Designing a nanobody against a DUF721 domain protein

The target is a DUF721 domain-containing protein from Nevskiaceae: MNPQKFDGKPIGDWLRQQPSELRGLLDRARLLADINRALPSWSAEPWVALIRVANVRGETLVIHARTAAALVPLRYRSTALLAWLNQRFCLGCTKTEAKVKPEPAR

The starting nanobody is: QVQLVESGGGLVQAGGSLRLSCAASGSTSSIEAVGWYRQAPGKERELVAAIYIDSGSAYYADSVKGRFTISRDNAKNTVYLQMNSLKPEDTAVYYCAARTYSTSPLYWGQGTQVTVSS

Modelled complex:
């Protein structure tokens, strides 16, 4: 007997794992695209073009920088960026994680 | 396709408490997060608190940490903002907003006025 069928299990858990998993991935990609499209509206500084938001994982905003040179200004400004994104997108994030992801060779 | 209705606003003395409610209807299973925003006259709308519906994880602006608590009752499709130790600077129109899995634009309620007198 499988006690996991609909009988009191957390609805959110089984819904996330059922046929809507692909939809969830597409919806996440759309959110991330909208976030990254909005970054120039937050700041026109050149280093902002070197970063992107790669994921929103619960309370953590995951940022990739094309070069290490962007990490210094990002560290200095990350609290302001987080506040702006939380405000605009209702993200509820409390922390950032940043990694260097070099631009692929031509 | 999501509708939000706020309630619970009103006039309260400094140091007092209010509980705001945000009742959601429509495609409520598509809601990922709900936030409370506030806007005082002449100021920008600011996010005060947010909650992830599935996990219950909550976020608070620094100005309200320790005084405000966001919670949800998923059976009633309702999110609450318990506001304690209210200050005159908390006076604002409070808006409930929802972010869905399928869109990045937020759904907004109509707003409820909170006035804190000194």
């Amino acid at each position: 007997m499988n006690p996991q069928k609909f009988d009191g299990k957390p609805i959110g858990d089984w819904l996330r794992q059922q046929p809507s998993e692909l939809r969830g991935l597409l919806d996440r990609a759309r959110l991330l695209a909208d976030i990254n499209r909005a970054l120039p509206s937050w700041s026109a500084e050149p280093w902002v073009a070197l970063i992107r938001v790669a994921n929103v994982r619960g309370e953590t905003l995951v940022i990739h920088a094309r070069t290490a040179a962007a990490l210094v200004p990002l560290r200095y400004r990350s609290t302001a960026l987080l506040a702006w994104l939380n405000q605009r997108f209702c993200l509820g994030c409390t922390k950032t994680e940043a990694k260097v992801k070099p631009e692929p060779a031509r | 396709q999501v509708q939000l209705v706020e309630s619970g606003g009103g006039l309260v003395q400094a140091g007092g408490s209010l509980r705001l409610s945000c009742a959601a209807s429509g495609s409520t299973s598509s809601i990922e997060a709900v936030g409370w925003y506030r806007q005082a006259p002449g100021k920008e709308r600011e996010l005060v608190a947010a909650i992830y519906i599935d996990s219950g994880s909550a976020y608070y602006a620094d100005s309200v940490k320790g005084r405000f608590t966001i919670s949800r009752d998923n059976a009633k499709n309702t999110v609450y903002l318990q506001m304690n130790s209210l200050k005159p600077e908390d006076t604002a129109v409070y808006y409930c907003a929802a972010r869905t899995y399928s869109t990045s634009p937020l759904y907004w309620g109509q707003g409820t006025q909170v006035t804190v007198s000194s």

The site combines a helical patch around target Asp27, Arg28 and Leu31 with a helix end and loop running from Asn86 to Thr94. The binder's CDR1 and CDR3 loops meet the first patch, while its framework, CDR2 and CDR3 meet the second. Residues are numbered sequentially along each chain, without an antibody numbering scheme. All structures and binding outcomes here are computed, and none has been tested by experiment.

1. What does D54T, which removes a negative charge from CDR2, do to the starting design? Result: it is predicted to bind more tightly, and becomes the working design. Neither Asp54 nor Thr54 holds a steady contact with the target. The binder shifts its pose, but the contacts do not explain the gain.

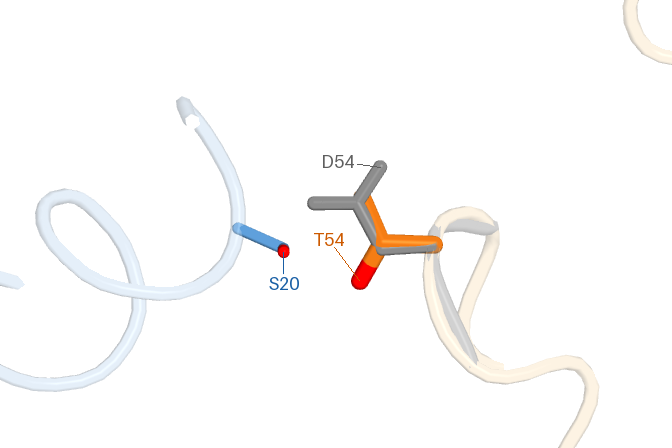
D54T near target Ser20, with the old binder laid onto the new pose; in close-ups the old side chain is gray, the new one orange and target residues blue. In every panel, a dashed line is a polar contact in that particular model; the discussion ignores those that don't recur across predictions.

2. How does Y101D, an acid in place of a CDR3 aromatic ring, fare? Result: the replacement is predicted to be damaging and is dropped. Tyr101 packs against target Asp27, whereas the variant has no reliable pose. Losing the ring and setting one carboxylate near another probably both cost something.

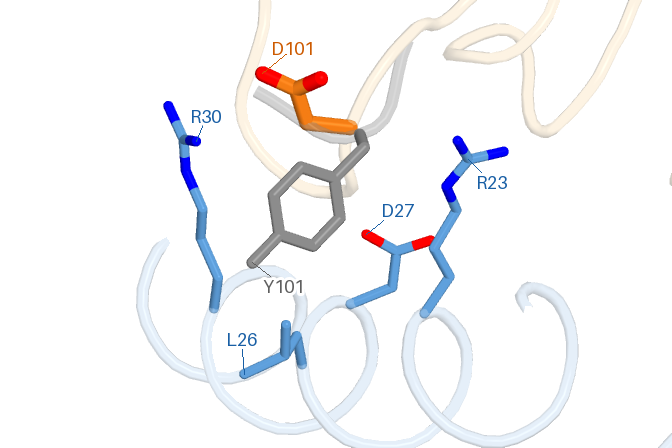
Y101D laid onto the earlier pose, with target Arg23, Leu26, Asp27 and Arg30.

3. What follows from shortening a CDR2 side chain with Y52T? Result: it is predicted to stabilize the complex, and is kept. In the working design Tyr52 has no lasting contact, while Thr52 rests on target Gly92. The pose shifts: binder Ala33, Leu47 and Ser57 gain packing on target Cys90, Gln87 and Glu59 respectively, and binder Tyr59 leaves target Thr94. A smaller residue may let CDR2 settle closer to the glycine's exposed backbone.

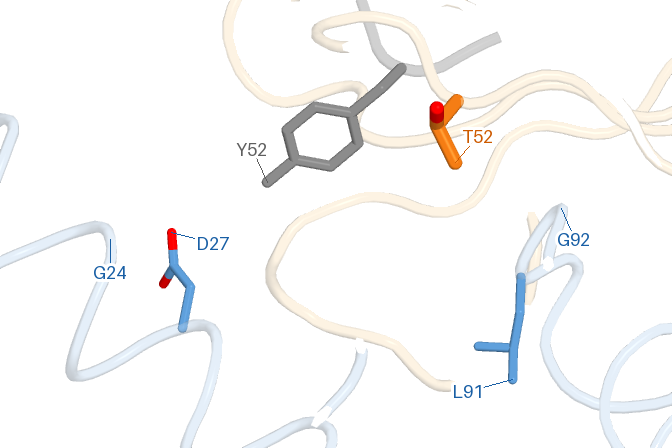
Y52T with target Gly24, Asp27, Leu91 and Gly92.

4. Does E32I, a hydrophobic replacement in CDR1, change anything? Result: it is computed to be favorable and joins the working design. Glu32 began with a salt bridge to target Arg28 but by now has no steady partner, and Ile32 only grazes target Leu31. Binder Ala33 and Arg99 lose contacts with target Cys90, as does binder Thr103 with Leu31. Shedding an unpaired charge near a leucine might help, though the contacts offer little explanation.

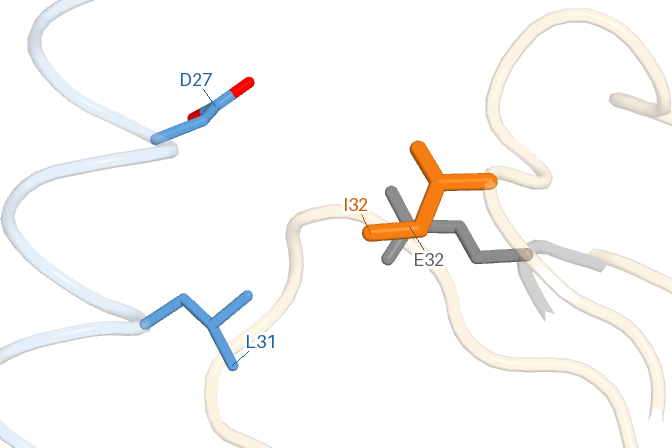
E32I with target Asp27 and Leu31.

5. Binder Ser57 in CDR2 packs against target Glu59, so what happens with S57R? Result: the design is predicted to bind far more weakly, and Ser57 stays. Despite the opposite charges, Arg57 finds no steady partner. The pose moves, separating binder Thr52 from target Gly92 and binder Tyr59 from target Asn86. In this setting, the long side chain seems to unseat its neighbors.

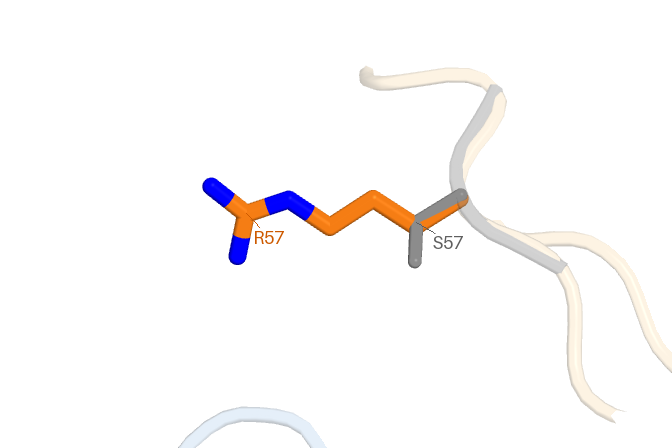
S57R with the old binder laid onto the new pose and no target residue close enough to draw.

6. What comes of T54V, which exchanges a CDR2 hydroxyl for a methyl group? Result: it is predicted to be severely damaging, so Thr54 remains. The threonine has no stable target contact, and the valine merely brushes target Leu15. The contacts cannot account for so large a change, although an uncharged polar residue may suit this part of the loop.

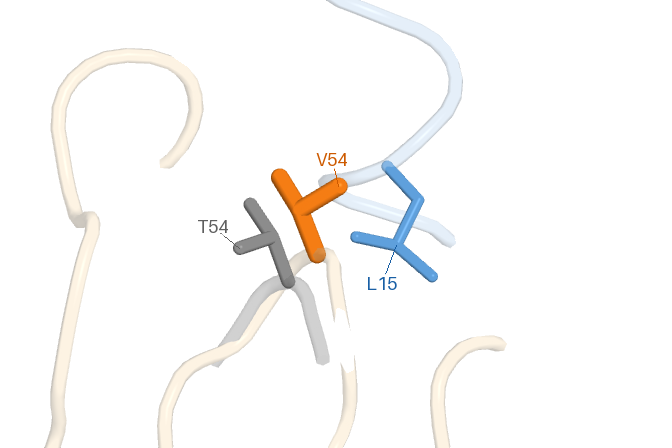
T54V with target Leu15.

7. How do S29P in CDR1 and L106D in CDR3 fare together? Result: the pair is predicted to destabilize the complex greatly, and neither is kept. Ser29 has no steady contact, while Leu106 lies against target Cys90. The variant cannot be placed with confidence. Proline could distort CDR1, or aspartate could bring charge into a nonpolar contact, but their effects cannot be separated.

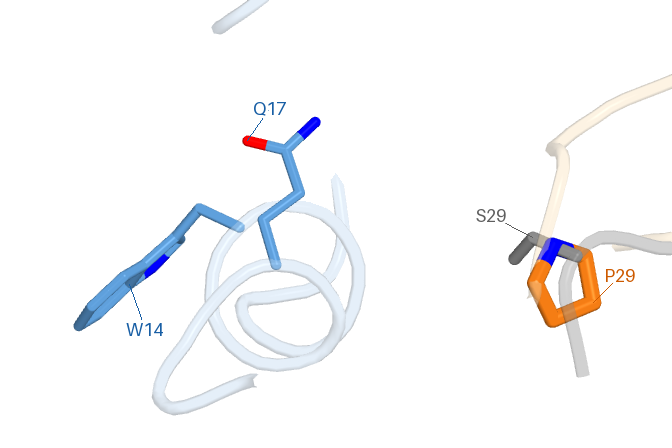
S29P with target Trp14 and Gln17.

8. What is the effect of A33E in CDR1? Result: it is computed to be highly unfavorable, and the working design keeps Ala33. The alanine lightly touches target Cys90 and Leu91, while the glutamate variant has no dependable pose. A longer, charged side chain probably fits poorly against these nonpolar residues.

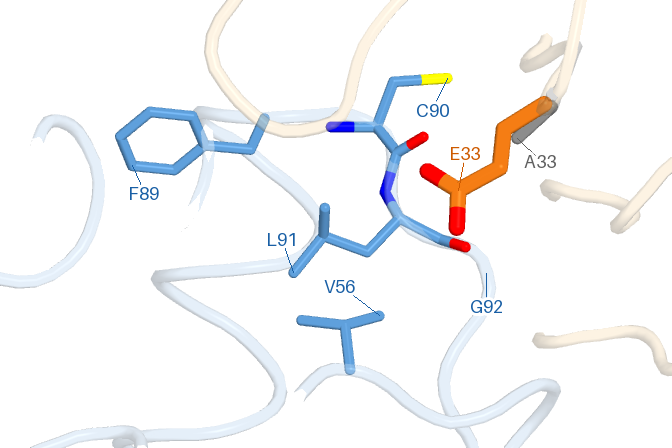
A33E laid onto the earlier pose, with target Val56, Phe89, Cys90, Leu91 and Gly92.

9. What about Y59D in CDR2? Result: much weaker binding is predicted, and the replacement is discarded. Binder Tyr59 lies across target Asn86 and Gly92, and with aspartate no convincing pose emerges. A broad ring can cover backbone and amide surfaces that a short acid probably cannot.

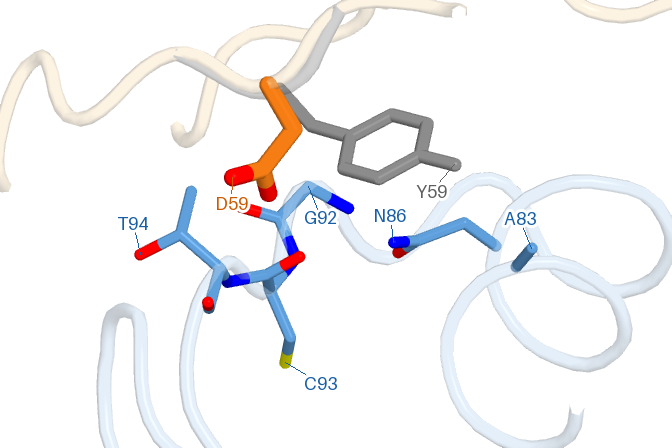
Y59D laid onto the earlier pose, with target Ala83, Asn86, Gly92, Cys93 and Thr94.

10. How does the complex respond to S57Y in CDR2? Result: the replacement is predicted to destabilize it sharply and is set aside. Ser57 packs on target Glu59, while Tyr57 reaches both Gly58 and Glu59 in a shifted pose. Touching more residues is no guarantee of improvement, and the ring may pull CDR2 from a better position.

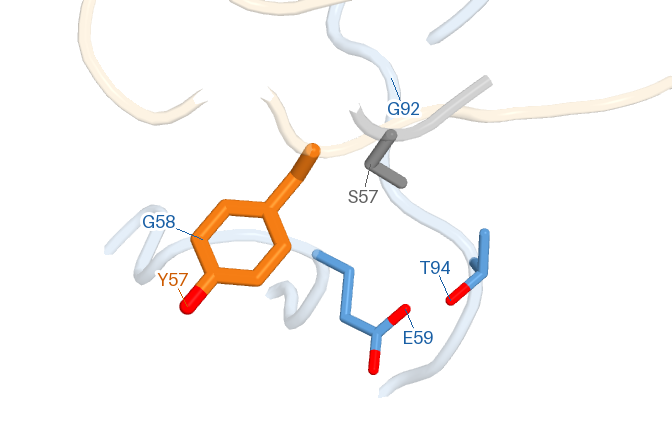
S57Y with target Gly58, Glu59, Gly92 and Thr94.

11. What do S102T and S104R do together in CDR3? Result: they are predicted to be advantageous, and both are carried forward. Neither serine has a steady contact. Thr102 just reaches target Asp27, and Arg104 packs against target Asp34 and forms a salt bridge with it, despite the like charge of target Arg37 nearby. Binder Ala33 also gains packing on target Leu91, and binder Tyr59 on target Ala83. The salt bridge is a plausible cause, but this design alone cannot divide the credit.

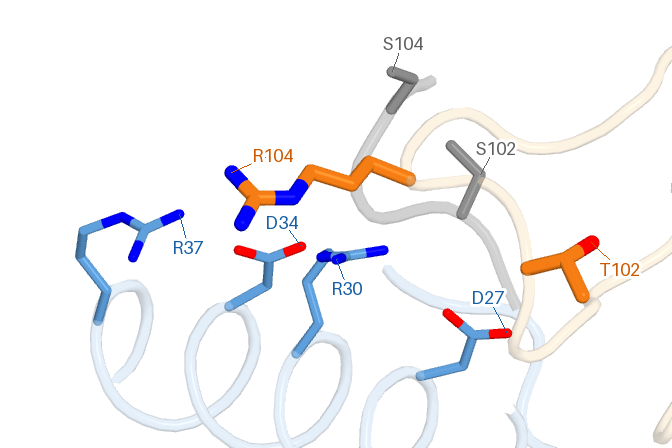
S102T and S104R with target Asp27, Arg30, Asp34 and Arg37.

12. With CDR3 thus altered, what does Y101D do now? Result: it is predicted to be very damaging, and Tyr101 is retained. The ring now covers target Asp27, Arg28 and Leu31, while aspartate again leaves the pose uncertain. The larger penalty may reflect how much more packing there is to lose.

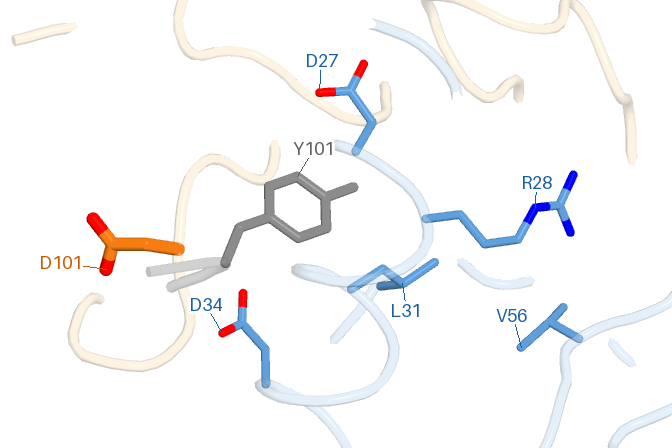
Y101D with target Asp27, Arg28, Leu31, Asp34 and Val56.

13. What happens when T102S restores the original serine? Result: it is predicted to be tolerated, with essentially no change, so the working design keeps Thr102. A glancing contact with target Asp27 gives way to a backbone hydrogen bond with target Arg30. Because this design retains Arg104, it points to the arginine as the main source of the pair's gain.

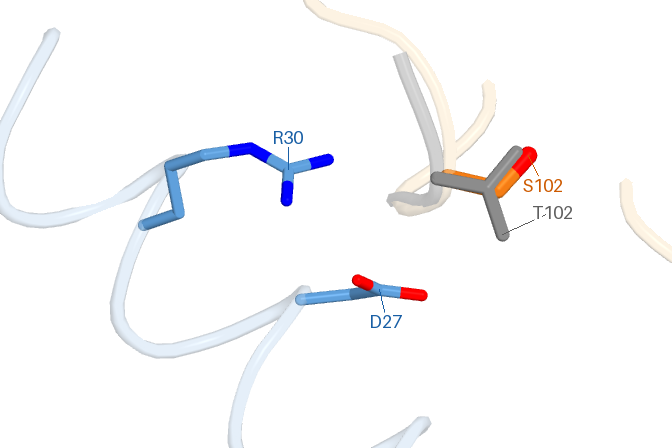
T102S with target Asp27 and Arg30.

14. How does proline behave in CDR2, through T52P? Result: tighter binding is predicted, and Pro52 enters the working design. Both residues pack against target Gly58 and Gly92, so the contacts do not explain the difference. Proline stays compact and restricts the backbone, which may hold the loop in a suitable shape.

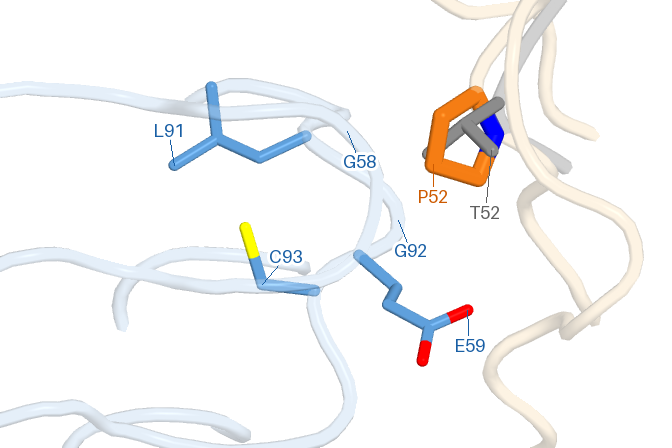
T52P with target Gly58, Glu59, Leu91, Gly92 and Cys93.

15. What does S57R do in this working design? Result: it is computed to be about neutral and is not adopted. Ser57 packs on target Glu59 and hydrogen-bonds to it. Arg57 keeps the packing and makes a backbone hydrogen bond, but no salt bridge. The pose shifts, and binder Pro52 also meets Glu59. Arginine's earlier penalty thus appears to depend on the rest of the binder, which has since changed at positions 52, 102 and 104.

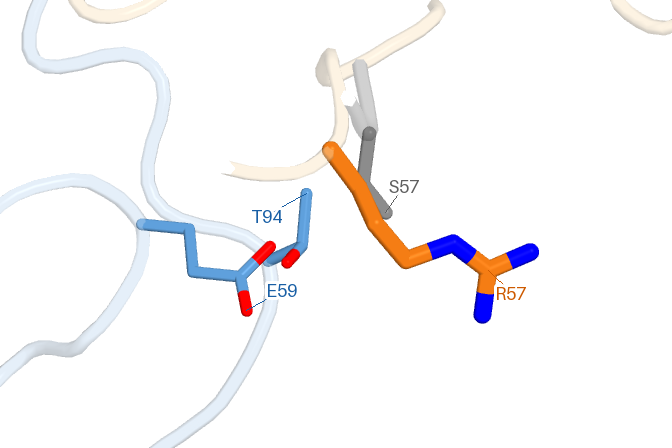
S57R with target Glu59 and Thr94.

16. What does L106P do to CDR3? Result: predicted binding is about unchanged, and Leu106 stays. The leucine packs on target Cys90, while proline makes no steady contact. That packing appears dispensable, so its loss alone is unlikely to explain the outcome of S29P with L106D.

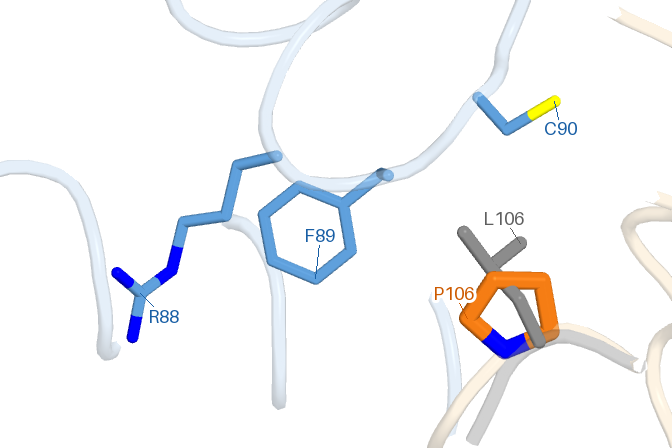
L106P with target Arg88, Phe89 and Cys90.

The best design is number 14, which carries E32I, Y52P, D54T, S102T and S104R. It has a confidently modelled interface and is predicted to bind far more tightly than the start.

Its sequence is: QVQLVESGGGLVQAGGSLRLSCAASGSTSSIIAVGWYRQAPGKERELVAAIPITSGSAYYADSVKGRFTISRDNAKNTVYLQMNSLKPEDTAVYYCAARTYTTRPLYWGQGTQVTVSS

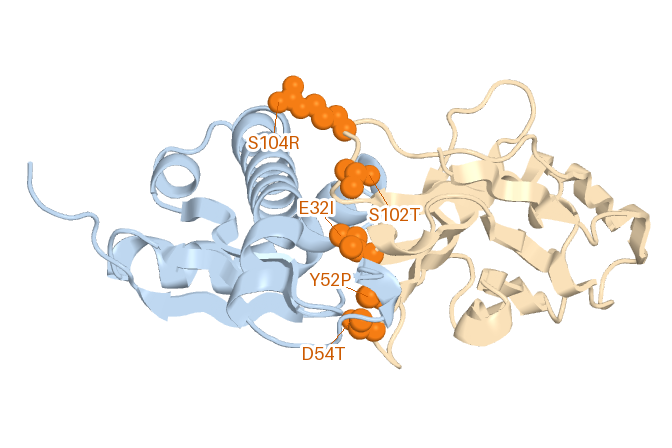
The whole final complex, with the target pale blue, the binder pale orange and side chains that differ from the start as orange spheres.

Against this target, the predictions favor tyrosines at binder position 101, over target Asp27, Arg28 and Leu31, and at position 59, over target Ala83, Asn86 and Gly92. They favor arginine at 104 to pair with target Asp34, even with target Arg30 close by. Compact residues suit the target's loops: Pro52 against the two glycines, Ala33 against Leu91, and Ser57, which joins Ser55 in hydrogen-bonding to Glu59. Binder Ile32 and Thr54 are preferred for less clear reasons, while positions 102 and 106 allow some variation.

Binder Tyr37, Arg45 and Leu47 hold target Asn86 and Gln87, and binder Arg99 engages target Leu31, Phe89 and Cys90, though none of these four was varied. The predictions argue against acids at binder positions 33, 59 and 101, valine at 54, and Pro29 combined with Asp106. Large side chains at 57 are at best neutral and at worst strongly unfavorable.